# A minibinder against a DUF86 domain-containing protein

The target was a DUF86 domain-containing protein from Campylobacterota.

Target sequence: MDKANISELIHFILQSIHLIKERFAPINSSDDFLANNDGLMRLDAISMRLQSIGEALKNIDKKERDFLLQVADKTYWSKIIKTREILTHHYIDIDAETIYDICSEKLDELEDNILKLQSKL

Starting binder sequence: MSERKKEAPWDFLRGVYKYGNHEQRKEMFEIYIDFLATEQTEEDLRKFVEKGRKFAEKYGNLRKVYEDFLKELQ

All structures and effects on binding described here were predicted by computation, and none was measured in a laboratory.

## Binder helix 2 and the loop beyond it

The first variant was E30Y/D34Y; its predicted binding to the target was greatly diminished. In the starting design, binder E30 and D34 sat a turn apart on helix 2 and formed salt bridges with target K106 and K79, respectively. With tyrosines in their place, the binder could not be positioned reliably on the target.

The edits removed negative charge opposite the target's lysines and also introduced bulky rings. Either change could have been responsible, at either position. The starting design remained the template, meaning the best design so far and the one on which the next variant was built.

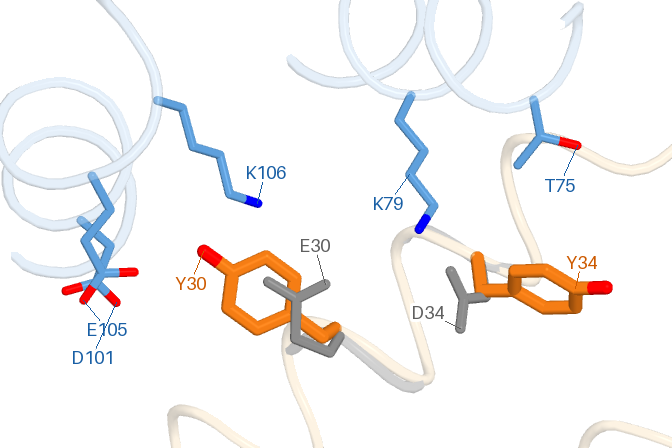
E30Y/D34Y is laid onto the earlier design's pose near target T75, K79, D101, E105 and K106, with old side chains in gray, new ones in orange and target residues in blue. Dashes in these pictures mark polar contacts in a single prediction; a bond that most other predictions lack is treated as absent in the text.

The I33V variant was expected to bind the target more weakly than the template. Binder I33, on helix 2, had rested against target K79 and K82, whereas the valine variant had no dependable binding geometry. Lysine offers a long hydrocarbon stem as well as a charge, and valine, one carbon smaller than isoleucine, may have been too short to reach those stems. The edit was dropped.

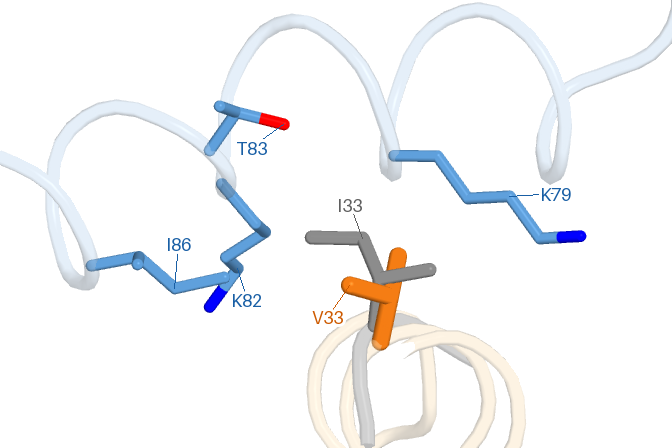
I33V is shown with target K79, K82, T83 and I86.

Under L36I, predicted affinity for the target held about steady. Binder L36, further along helix 2, lay against target K82 and I86. Isoleucine kept both contacts and added a backbone hydrogen bond to target K82, while binder I33 lost its contact with that lysine. The site appeared to accept a differently branched aliphatic side chain of the same size, but with no clear gain the template kept L36.

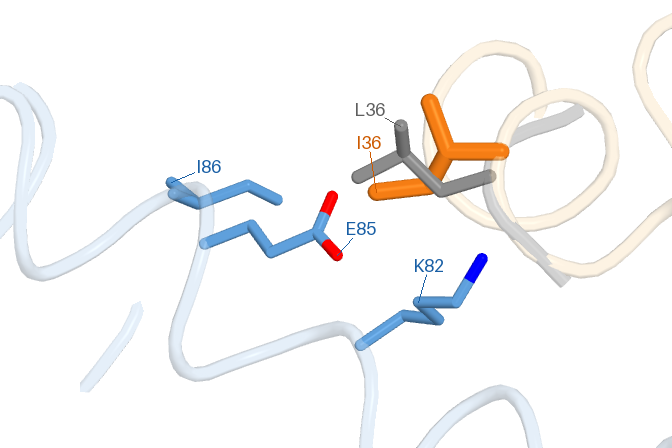
L36I is shown with target K82, E85 and I86.

Following I33V/Q40Y, the modelled complex was less stable. Binder Q40, in the loop after helix 2, had only grazed target K82 and E85, while binder I33 had leaned on target K79 and K82. The variant's placement was too uncertain for new contacts to be read. I33V alone had already produced a setback, so the tyrosine evidently failed to rescue it, and its own effect remained unknown. Neither edit was kept.

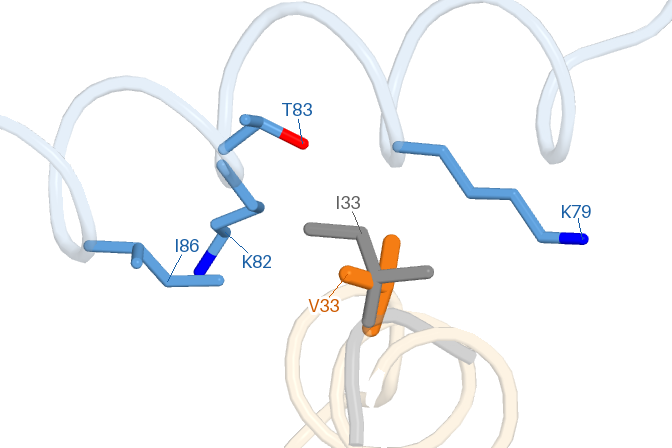
The I33V edit of I33V/Q40Y is shown with target K79, K82, T83 and I86.

R25I/L36F was evaluated for its effect on binding, and the prediction was strongly unfavorable. Binder R25, early in helix 2, had lain alongside target E97 and formed a salt bridge with it, and binder L36 had contacted target K82 and I86. No trustworthy arrangement of the complex emerged for the variant. Isoleucine cannot pair with a carboxylate, and phenylalanine may have been too large for the leucine's site, but these possible costs could not be separated. The template was unchanged.

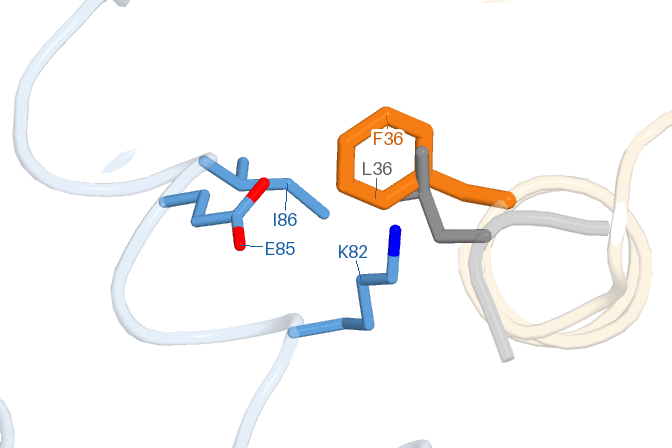
The L36F edit of R25I/L36F is shown with target K82, E85 and I86.

Incorporating D34Q was predicted to leave affinity essentially unaltered. The salt bridge from binder D34 to target K79 disappeared, and the neutral glutamine settled against the same lysine instead. This suggested that a negative charge at position 34 was dispensable, and that its loss alone was unlikely to explain the E30Y/D34Y result. The template retained D34.

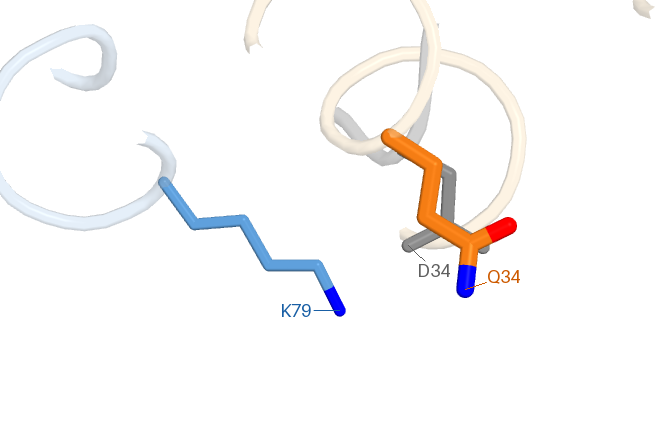
D34Q is shown with target K79.

## Where binder helices 1 and 2 meet the target

The next variant was Y17D; its computed binding was greatly diminished. Binder Y17, on helix 1, had lain across target I94 and E97, and with aspartate there the binder found no convincing position. The edit removed a broad aromatic surface from a hydrophobic target residue and put a negative charge near a glutamate. Lost packing and charge repulsion were both plausible causes, and the edit was discarded.

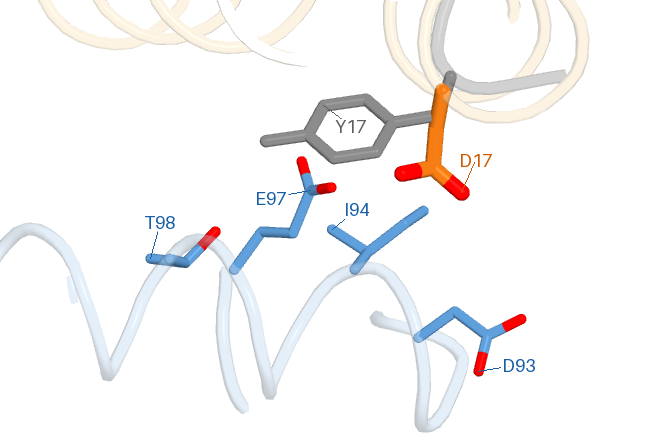
Y17D is shown with target D93, I94, E97 and T98.

The D34M variant was expected to bind about as tightly as the template. Methionine exchanged the aspartate's salt bridge with target K79 for packing against target T75 and K79. Elsewhere, the salt bridge between binder E30 and target K106 was also lost. The new packing may have made up for those losses, or the charge pairs may have contributed little, as is common when water competes for them. The edit was not carried forward.

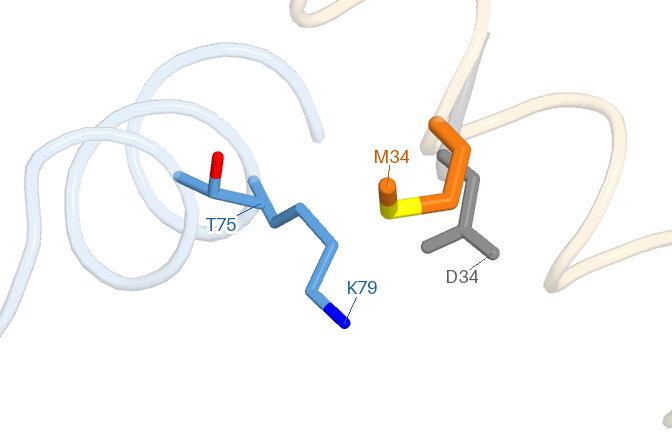
D34M is shown with target T75 and K79.

Under R14K/F29Y, predicted affinity went up. On helix 1, binder K14 rested against target Y91, as the arginine had. On helix 2, binder Y29 met target I86 and T98, as the phenylalanine had. Both edits were conservative, one keeping a positive charge and the other keeping an aromatic ring while adding a hydroxyl. The unchanged partners did not explain the gain, and neither edit was tested alone. R14K/F29Y became the template.

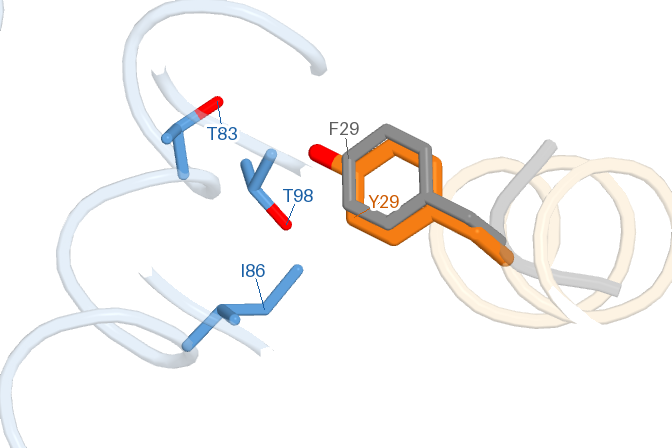
The F29Y edit of R14K/F29Y is shown with target T83, I86 and T98.

Following Y17F, the modelled complex was more stable than that of the new template. Phenylalanine contacted target I94 and E97 just as tyrosine had, so the contacts gave no direct reason for the improvement. Taken with Y17D, the result suggested that the ring was the useful part of binder residue 17. The hydroxyl may have cost something to strip of water without offering anything in return. Y17F was added to the template.

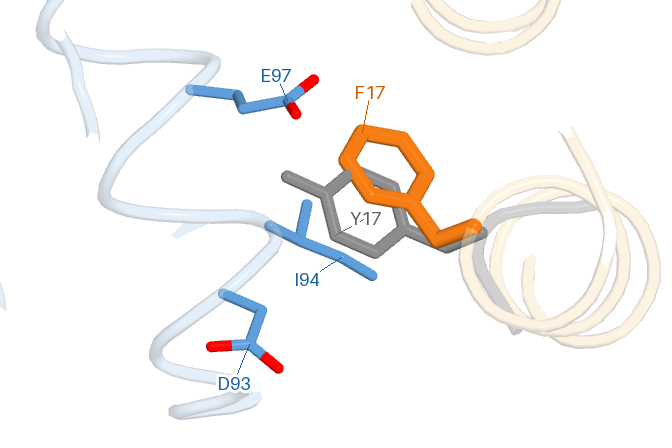
Y17F is shown with target D93, I94 and E97.

H22R was evaluated for its effect on binding, and the prediction was favorable. Binder H22, near the start of helix 2, had made only glancing contact with target E97 and D101. Arginine lay against target E97 and formed salt bridges with both acidic residues.

Histidine is fairly short and mostly uncharged at neutral pH, whereas arginine carries a positive charge at the end of a long, flexible chain. That combination of reach and charge probably suited this acidic stretch of target helix. H22R joined R14K, Y17F and F29Y in the template.

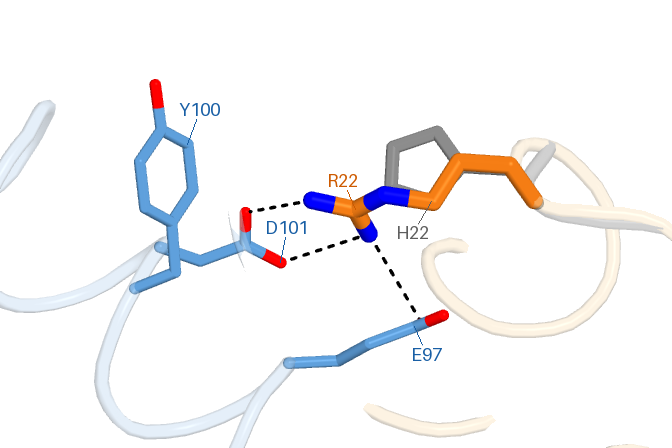
H22R is shown with target E97, Y100 and D101.

## The surface around target S78, I86 and I94

Incorporating E7Y/L36Y was predicted to reduce affinity sharply. Binder E7, on helix 1, had only brushed target H89, and its replacement made no consistent contact with the target. Binder Y36 kept the leucine's contacts with target K82 and I86, and it also pressed against target E85 and hydrogen-bonded to it.

The added contacts did not account for the decline. Both variants with an aromatic residue at position 36 fared badly, which hinted that a ring fitted poorly there, but each carried a second edit that could have been to blame. Neither E7Y nor L36Y was kept.

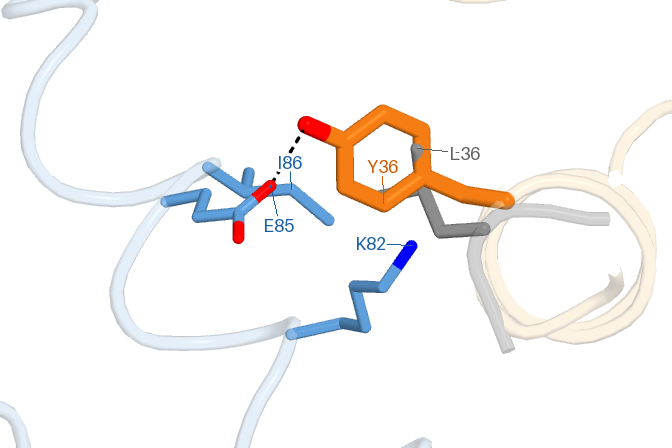
The L36Y edit of E7Y/L36Y is shown with target K82, E85 and I86.

The next variant was L13I; its predicted binding was roughly preserved. In the template, binder L13 on helix 1 sat against target I94, which isoleucine only just reached. Elsewhere, binder W10 gained a hydrogen bond to target H89, binder K26 came against target D101, and binder L36 against target E85, while a salt bridge between binder E39 and target K74 was lost. These shifts may have roughly cancelled out. The template kept L13.

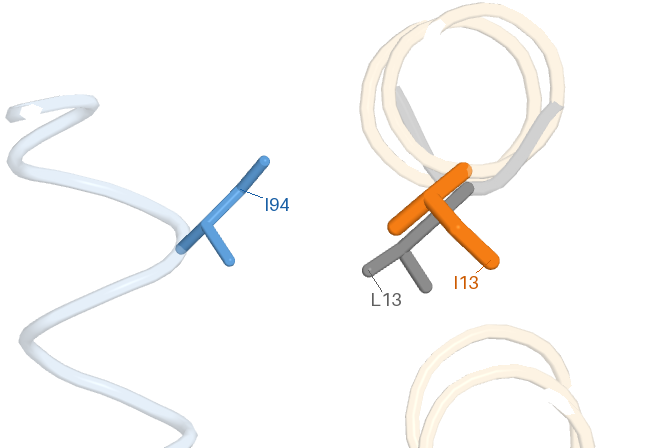
L13I is shown with target I94.

The A37H variant was expected to bind far more weakly than the template. Binder A37, late in helix 2, had nestled against target S78 and K79, with a backbone hydrogen bond to the serine. The histidine variant could not be placed with any certainty. Alanine's small methyl group lets helices approach closely, and an imidazole ring probably had no room at this spot. The edit was rejected.

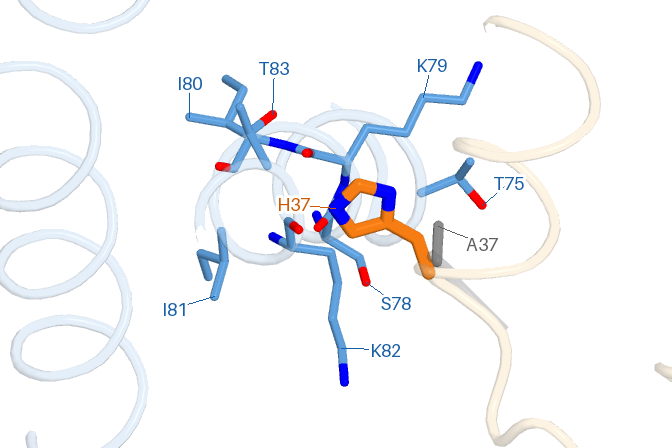
A37H is laid onto the earlier design's pose, with target T75 and S78 through T83 drawn.

Under L36A, computed affinity went down. Alanine still touched target K82 but no longer reached target I86. The neighboring binder A37 also lost its backbone hydrogen bond to target S78, although binder K26 gained a contact with target D101.

Since isoleucine had kept the contact with target I86 and was tolerated, lost hydrophobic packing was a reasonable explanation. Reaching that residue was no guarantee of a good result, however, as E7Y/L36Y had shown. A medium-sized aliphatic side chain seemed the best match for position 36, and leucine stayed.

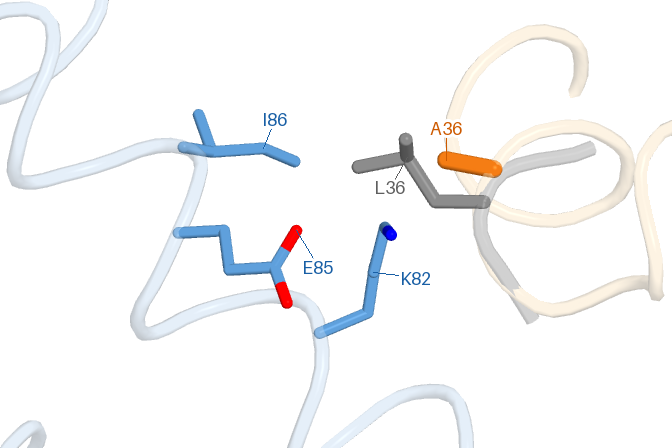
L36A is shown with target K82, E85 and I86.

Following L13F, the modelled complex was more stable. Binder F13 lay against target I94, as the leucine had. Binder E30 gained a salt bridge with target K79, and binder L36 gained a contact with target E85. Meanwhile, binder I33 lost touch with target K82, and binder A37 lost its backbone hydrogen bond to target S78.

The larger ring may have covered target I94 more fully than leucine or isoleucine could. The changes along helix 2 also suggested a small shift in how the binder sat, so the benefit need not have been wholly local. L13F was carried forward.

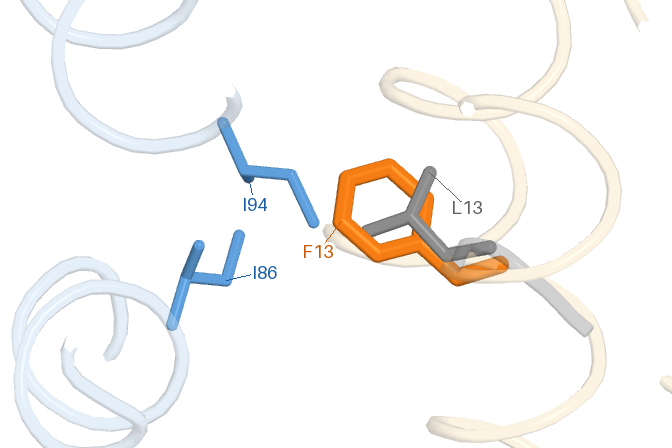
L13F is shown with target I86 and I94.

## The interface as a whole

The best design overall was L13F/R14K/Y17F/H22R/F29Y. It was predicted to bind far better than the starting design, and its interface was modelled with confidence.

Final binder sequence: MSERKKEAPWDFFKGVFKYGNREQRKEMYEIYIDFLATEQTEEDLRKFVEKGRKFAEKYGNLRKVYEDFLKELQ

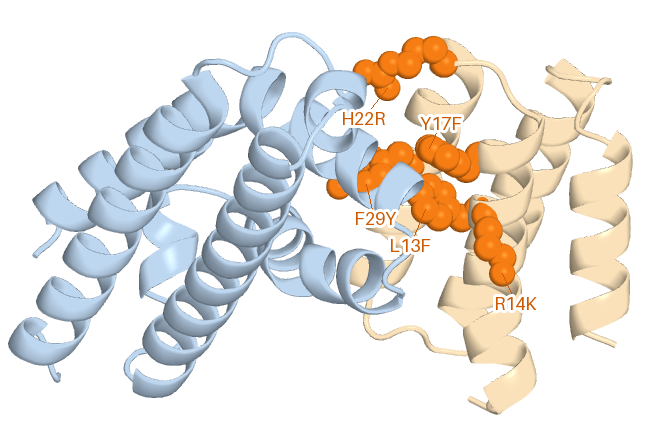
The whole final complex is shown with the target in pale blue, the binder in pale orange and the side chains of L13F/R14K/Y17F/H22R/F29Y as orange spheres.

The predictions favored an aromatic binder surface over target I86 and I94. From helix 1, binder W10 contacted target I86, H89, Y91 and I94, binder F13 met target I94, and binder F17 lay across target D93, I94 and E97. From helix 2, binder Y29 and Y32 both met target I86, with Y29 also reaching target T98. Beside this cluster, binder K14 rested on target Y91 and hydrogen-bonded to it. Phenylalanine at positions 13 and 17 was supported by single edits, K14 and Y29 only as a pair, and W10 and Y32 only by their modelled contacts.

Opposite the target's acidic stretch, the predictions favored long, positively charged side chains. Binder R22 paired with target E97 and D101, binder R25 with target E97, and binder K26 with target E105, although only R22 was tested on its own. Opposite the target's lysines, charge appeared less critical. Binder E30 paired with target K79 and K106, and binder D34 with target K79, yet glutamine or methionine served about as well at position 34.

Toward the end of binder helix 2, size seemed to matter most. The predictions favored isoleucine over valine at position 33 against target K79, leucine or isoleucine at position 36 against target I86, and a small residue, alanine, at position 37 against target S78 and K79. They argued against shortening binder residue 33 or 36, putting a side chain as bulky as histidine at 37, or replacing the ring at 17 with an acid. On the evidence of paired edits alone, they also counselled caution with aromatic residues at 36, loss of the arginine at 25, and tyrosines at both 30 and 34.